Biochemist: The target is an alcohol dehydrogenase from Christensenella.

Target sequence: MEFTFQIPTKIIVGEDCVKKNASLLSSFGKRAVIVKSGSAGKNGALSDLCAALEQEDVCYHVCENVPPNPSPEDVAKLLGYAPNFDFIVTVGGGSAMDAAKGVAVLATNDMPAEGLYEKSYQNAPLPVIAIPTTCGTGSEVTAVSVLTVGETKKSFAKPELFPAVALLDAKYLKTLPDHVMIDTALDALAHCVEGYLIFESWATQMLAEEAFRNFAQYKEALKACKFTPEQLQLMLYTSTLGGIVISMAGTSAVHTIGYPLTVQKDIPHGRACALTLGRYVEFVYDANKEKVDKLCSLLQVDGVQGFIGMIDEILGEKPRVTKEELERFTEISAADAIRKKNAKPVTKADIMKIYLASLLG

Starting binder: MEEEILREIKRLKKKMFHAFMAPLEEHREFLKEVEEALRRFKGGKHYDKLLKIYEIVKDNIEASEKAERRKQ

Structural biologist: Every structure and effect here is a computed prediction, with no experimental confirmation.

Biochemist: The first mutant changes M to F at position 16, F to D at 17 and E to D at 68. In the binder's first helix, M16 grazes the target's C59, while F17 lies against E54, D57, V58 and Y60, with a backbone hydrogen bond to Y60. The binder's E68 has no lasting contact. What happens?

Structural biologist: Binding is predicted to weaken greatly, and no reliable docking emerges. Replacing a ring with a carboxylate near the target's acidic E54 and D57 is a plausible cause, though the substitutions aren't separated.

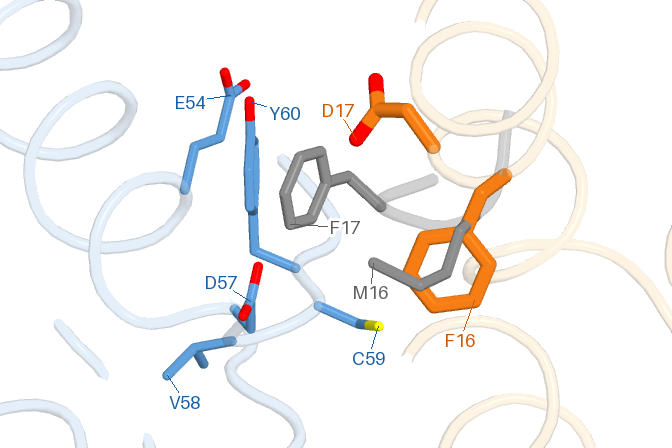
F to D at position 17 and M to F at 16, superimposed near target E54, D57 and Y60, with old side chains gray, new ones orange and target residues blue. Throughout, dashed lines are the polar contacts of just the one model drawn; the description keeps to bonds found in a majority of the models.

Biochemist: What about A to V at position 22 and K to N at 52? The binder's loop residue A22 brushes the target's Y81, and K52, in the third helix, forms a salt bridge with the target's D57.

Structural biologist: Predicted binding is essentially unchanged, so the starting design remains the running best. V22 has no steady partner, and N52 hydrogen-bonds to D57. New contacts elsewhere, including binder K71 with target D110, may offset the lost salt bridge.

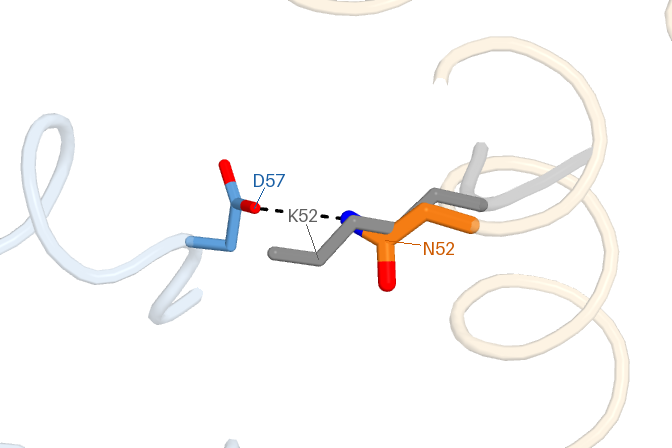
K to N at position 52, beside target D57.

Biochemist: Take M to I at position 16, F to Y at 17 and I to Y at 56. The binder's I56, in the third helix, rests against the target's D57, as F17 does.

Structural biologist: These are predicted to weaken binding severely. The binder shifts: Y17 meets the target's C59, Y56 meets R31 and C59, and I16 has no steady contact. Binder K13 and K52 lose their salt bridges to D57. The larger side chains may not fit the original arrangement.

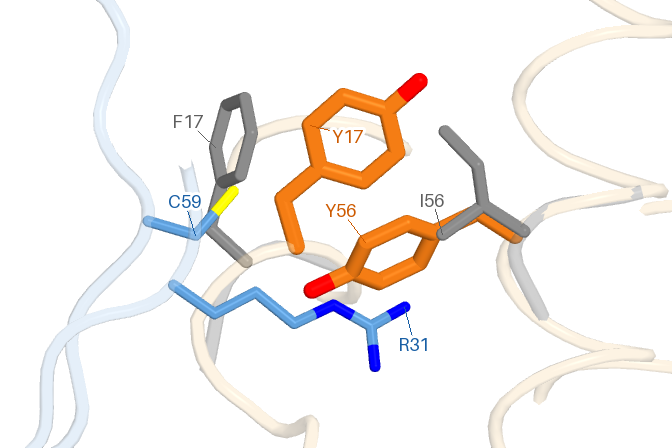
F to Y at position 17 and I to Y at 56, superimposed near target R31 and C59.

Biochemist: And F to K at position 17, with A to Q at both 63 and 67? Those third-helix alanines touch the target's R31 and N84, respectively.

Structural biologist: A large loss of binding is predicted, with no dependable placement. Lysine complements the nearby acids in charge, but probably cannot replace the ring's broad face. The glutamines may contribute too.

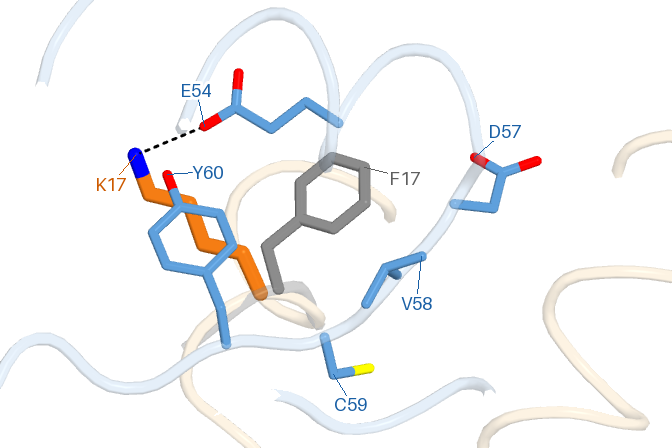
F to K at position 17, near target E54, D57 and Y60.

Biochemist: Suppose we have F to R at position 17 and N to Q at 60. The binder's N60, in the third helix, lies against the target's R31 and hydrogen-bonds to it.

Structural biologist: The pair is predicted to weaken binding sharply, and the complex has no convincing arrangement. Losing the ring and lengthening the amide could each disturb the fit.

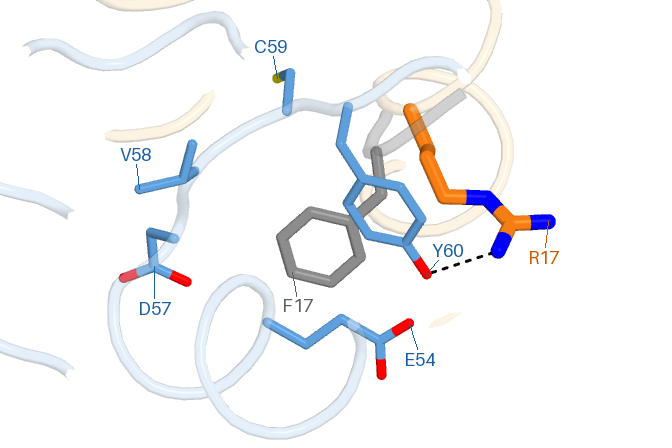
F to R at position 17, alongside target E54, D57 and Y60.

Biochemist: How about A to L at position 22, K to R at 52 and A to L at 63? The old residues meet the target's Y81, D57 and R31, respectively.

Structural biologist: This mutant is predicted to strengthen binding and becomes the running best, carrying all three substitutions forward. L22 has no steady contact, R52 keeps the D57 salt bridge, and L63 leans on R31. Leucine may cover more of that arginine's hydrocarbon stem, though its share of the gain isn't isolated. Some contacts go, including binder F17 with target V58 and binder D59's salt bridge to R31.

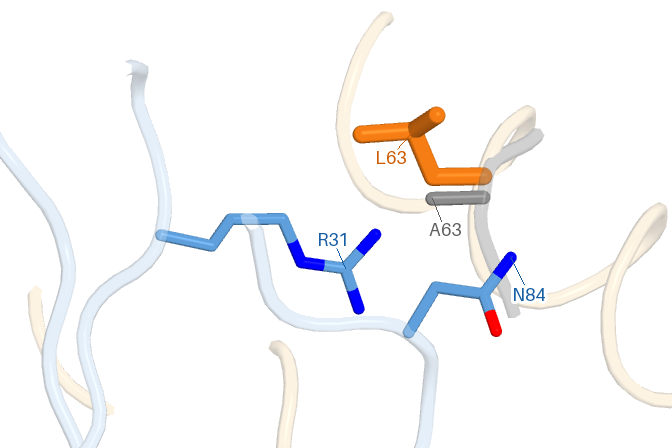
A to L at position 63, near target R31 and N84.

Biochemist: Now consider F to R at position 17, G to F at 44 and L to A at 63. The binder's F17 covers target E54, D57 and Y60, L63 touches R31, and G44 is in a loop with no regular contact.

Structural biologist: Together they are predicted to weaken binding. R17 forms a salt bridge with E54 and still engages Y60, but binder K13 loses D57 and binder H18 loses Y60. A63 only skims R31 and N84, and F44 finds no partner. The new charge pair apparently cannot repay those losses.

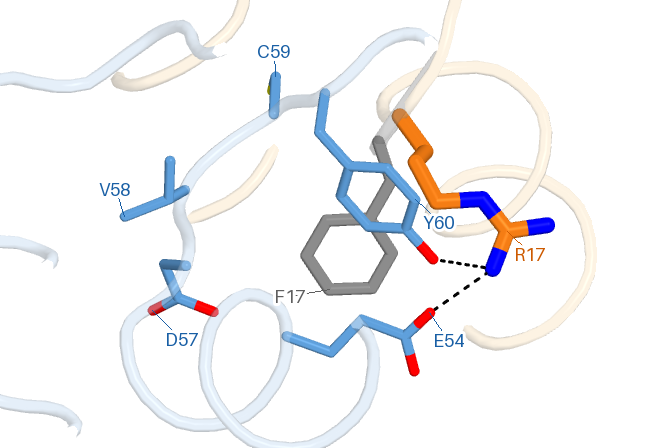
F to R at position 17, with target E54, D57, V58, C59 and Y60.

Biochemist: What if F to R at position 17 comes with L to A at 22 and K to R at 58? Neither the binder's L22 nor its third-helix K58 steadily touches the target.

Structural biologist: Predicted binding weakens drastically, with no trustworthy docking. Since the other two sit outside the interface, losing F17 is the likeliest cause. The contacts don't explain why the previous arginine mutant holds its place.

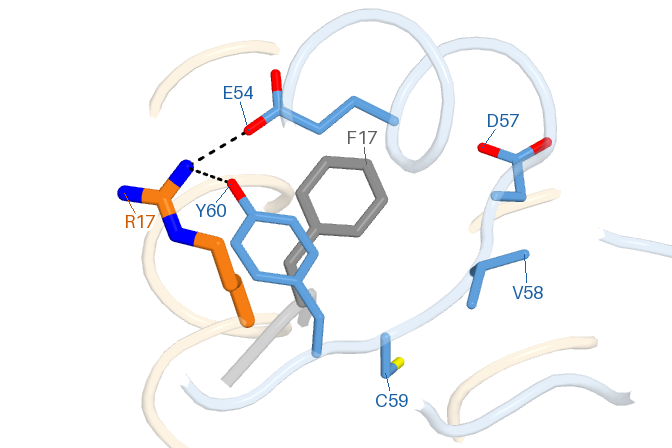
F to R at position 17, beside target E54, D57 and Y60.

Biochemist: In the third helix, take I to F at position 56, S to Q at 64 and A to I at 67. I56 touches the target's D57, S64 hydrogen-bonds to its R31, and A67 grazes its P83 and N84.

Structural biologist: The set is predicted to weaken binding greatly, leaving the binder's position uncertain. All three add bulk, so crowding is plausible. Both mutants with a ring at 56 fare badly, but neither isolates it.

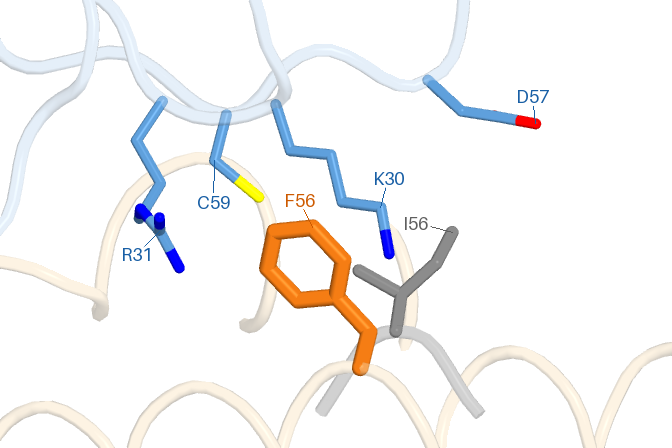
I to F at position 56, near target K30, R31, D57 and C59.

Biochemist: What follows from M to P at position 21 and L to V at 63? The binder's M21, ending the first helix, nestles against target H61, P83 and F85, while L63 rests on R31.

Structural biologist: Weaker binding is predicted. P21 retains only H61, although V63 keeps R31 and adds N84, including a backbone hydrogen bond. Binder H18 also loses its hydrogen bond to target Y60. Proline probably lacks methionine's reach into the nonpolar patch, and may distort the helix end.

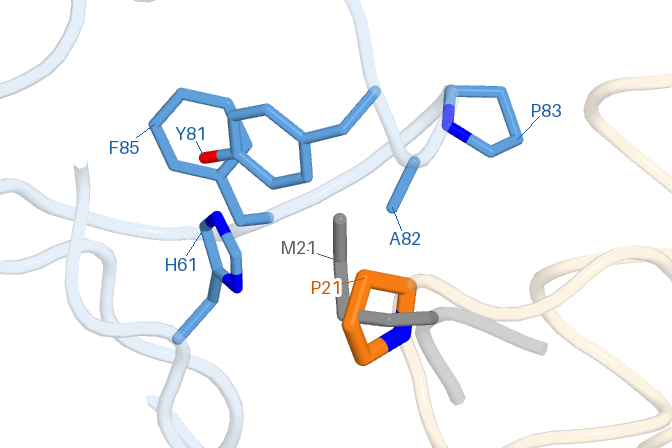
M to P at position 21, near target H61, P83 and F85.

Biochemist: And F to D at position 20 with R to M at 52? The binder's F20, in the first helix, sits among target R31, C59, Y60, P83 and F85, and R52 pairs with D57.

Structural biologist: They are predicted to weaken binding heavily, and no credible complex forms. Aspartate would put a charge into largely nonpolar surroundings, while methionine cannot form a salt bridge. I suspect position 20 more, since an earlier mutant tolerates an uncharged residue at 52.

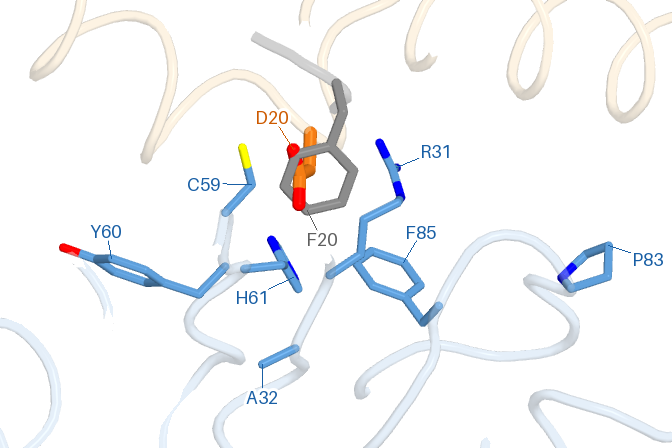
F to D at position 20, among target R31, C59, Y60, P83 and F85.

Biochemist: Consider H to M at position 18 and L to D at 63. The binder's first-helix H18 lies against target Y60 and hydrogen-bonds to its backbone, and L63 covers R31.

Structural biologist: Binding is predicted to weaken. M18 still touches Y60 but lacks the hydrogen bond, while D63 forms a salt bridge with R31. An exposed charge pair may be worth less than that bond and leucine's nonpolar contact.

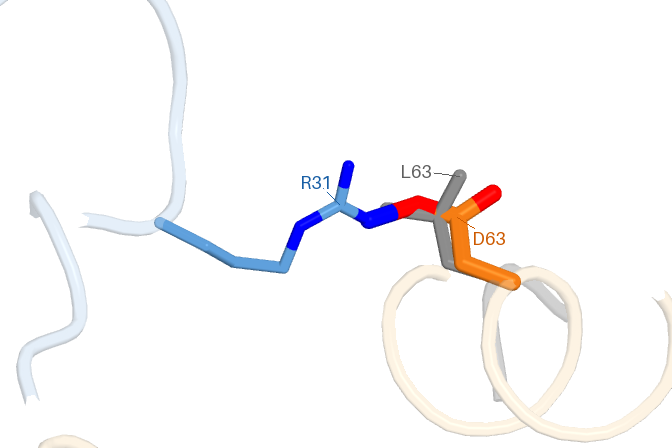
L to D at position 63, beside target R31.

Biochemist: What about K to Y at position 13, F to I at 17 and N to V at 60? The binder's K13, in the first helix, pairs with target D57, F17 lies against Y60 and the acids, and N60 hydrogen-bonds to R31.

Structural biologist: The prediction is much weaker binding. The binder moves to the target's C-terminal end, where Y13 hydrogen-bonds to the backbone of L360, I17 touches A357 and V60 touches K353. Removing these anchors together probably leaves too little to hold the original site.

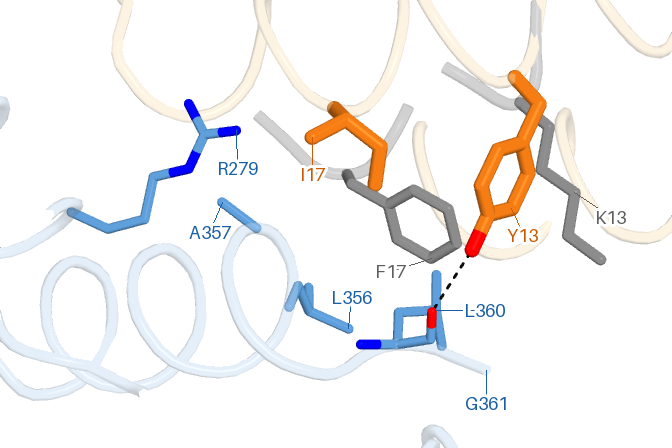
F to I at position 17 and K to Y at 13, superimposed near target L356, A357 and L360.

Biochemist: Take R to K at position 52 and K to R at 71. The binder's R52 bridges to target D57, and K71, near the binder's end, brushes target A82.

Structural biologist: Predicted binding hardly moves, and the running best stands. K52 only grazes D57, and R71 just reaches A82. That suggests the salt bridge from position 52 is dispensable.

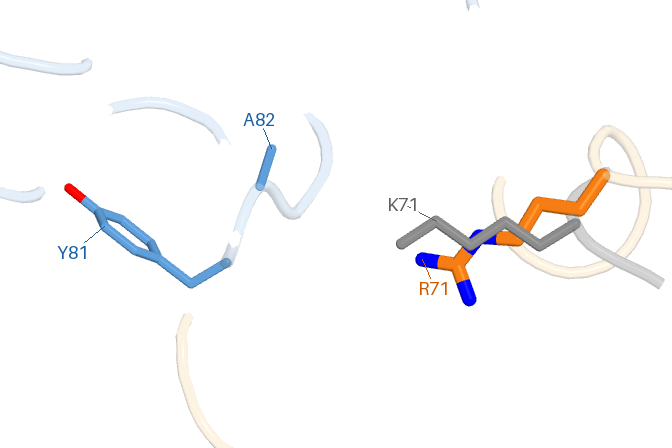
K to R at position 71, near target Y81 and A82.

Biochemist: And H to Q at position 27 with A to V at 67? The binder's H27, in the second helix, has no steady target contact, while A67 skims target P83 and N84.

Structural biologist: These are predicted to strengthen binding, so both enter the running best. Q27 stays clear of the target, and V67 only brushes N84. Binder L63 now also meets N84, while binder N60 keeps just its hydrogen bond to R31. The helix may settle better against that loop, but the contacts don't clearly explain the gain.

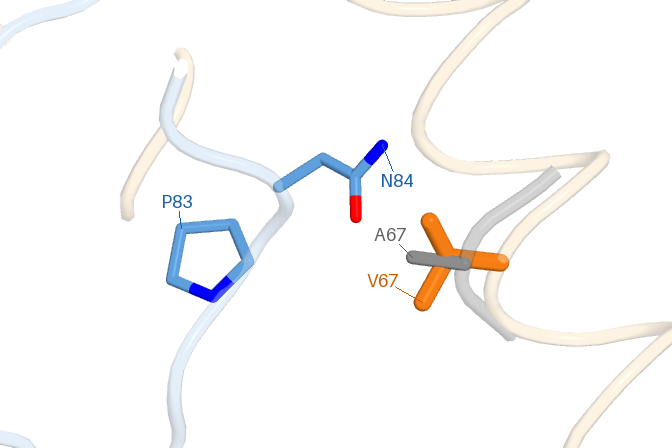
A to V at position 67, near target P83 and N84.

Biochemist: What of R to H at position 52 and N to Y at 60? In the binder, R52 pairs with target D57 and N60 hydrogen-bonds to target R31.

Structural biologist: This mutant is predicted to weaken binding substantially. H52 touches and hydrogen-bonds to D57, while Y60 of the binder lies against R31 and C59 without the old hydrogen bond. Given the tolerance at 52, replacing the small amide seems the likelier cause.

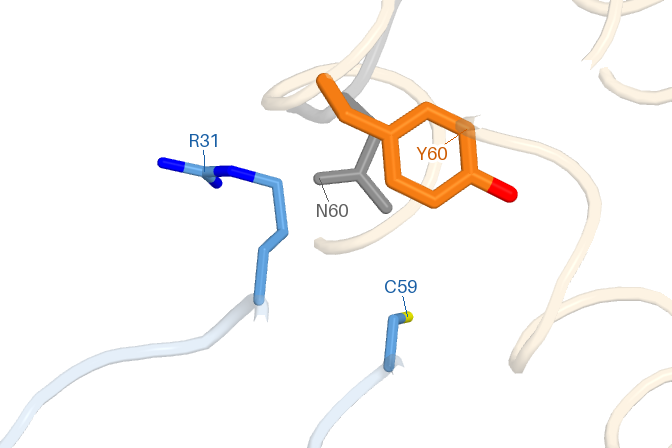
N to Y at position 60, beside target R31 and C59.

Biochemist: How about M to L at position 16 and D to E at 59? The binder's M16 grazes target D57 and C59, and its third-helix D59 forms a salt bridge with target K30.

Structural biologist: Even these conservative substitutions are predicted to weaken binding. L16 still grazes C59, and E59 keeps the salt bridge while lying along K30, but binder F20 loses target P83. A small displacement of F20 could be responsible, arising from either substitution.

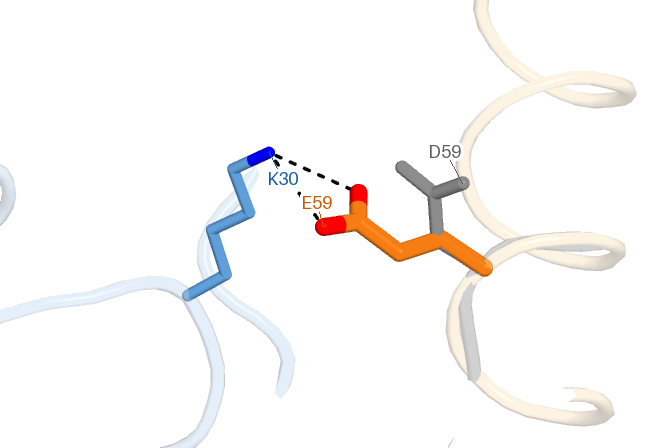
D to E at position 59, beside target K30.

Biochemist: Which design is best overall?

Structural biologist: It carries A to L at positions 22 and 63, H to Q at 27, K to R at 52 and A to V at 67. Its modelled interface is confident, and it is predicted to bind far more strongly than the starting design.

Final binder: MEEEILREIKRLKKKMFHAFMLPLEEQREFLKEVEEALRRFKGGKHYDKLLRIYEIVKDNIELSEKVERRKQ

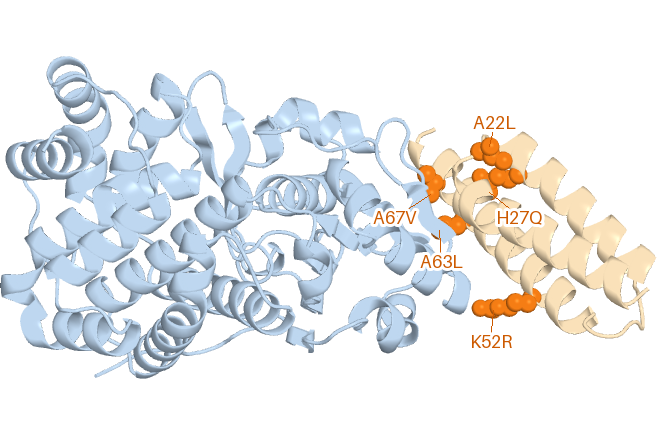
The whole final complex, with the target pale blue, the binder pale orange and side chains that differ from the start as orange spheres.

Biochemist: So what does this target want from a binder?

Structural biologist: The predictions favor a first helix with phenylalanine at 17 against target E54, D57 and Y60, phenylalanine at 20 among R31, C59, Y60, P83 and F85, and methionine at 21 reaching H61, P83 and F85. Polar support comes from binder K13 pairing with D57 and binder H18 hydrogen-bonding to the backbone of Y60.

On the third helix, they favor isoleucine at 56 against target D57, aspartate at 59 for K30, asparagine at 60 for R31, and leucine at 63 across R31 and N84. Valine suits the edge at 67, and position 52 appears fairly tolerant.

They disfavor replacing either phenylalanine, especially with a charged residue, as well as rings at 56 or 60, proline at 21 and trading nonpolar contact for a new salt bridge. Because the substitutions come in groups, each single-position preference remains an inference.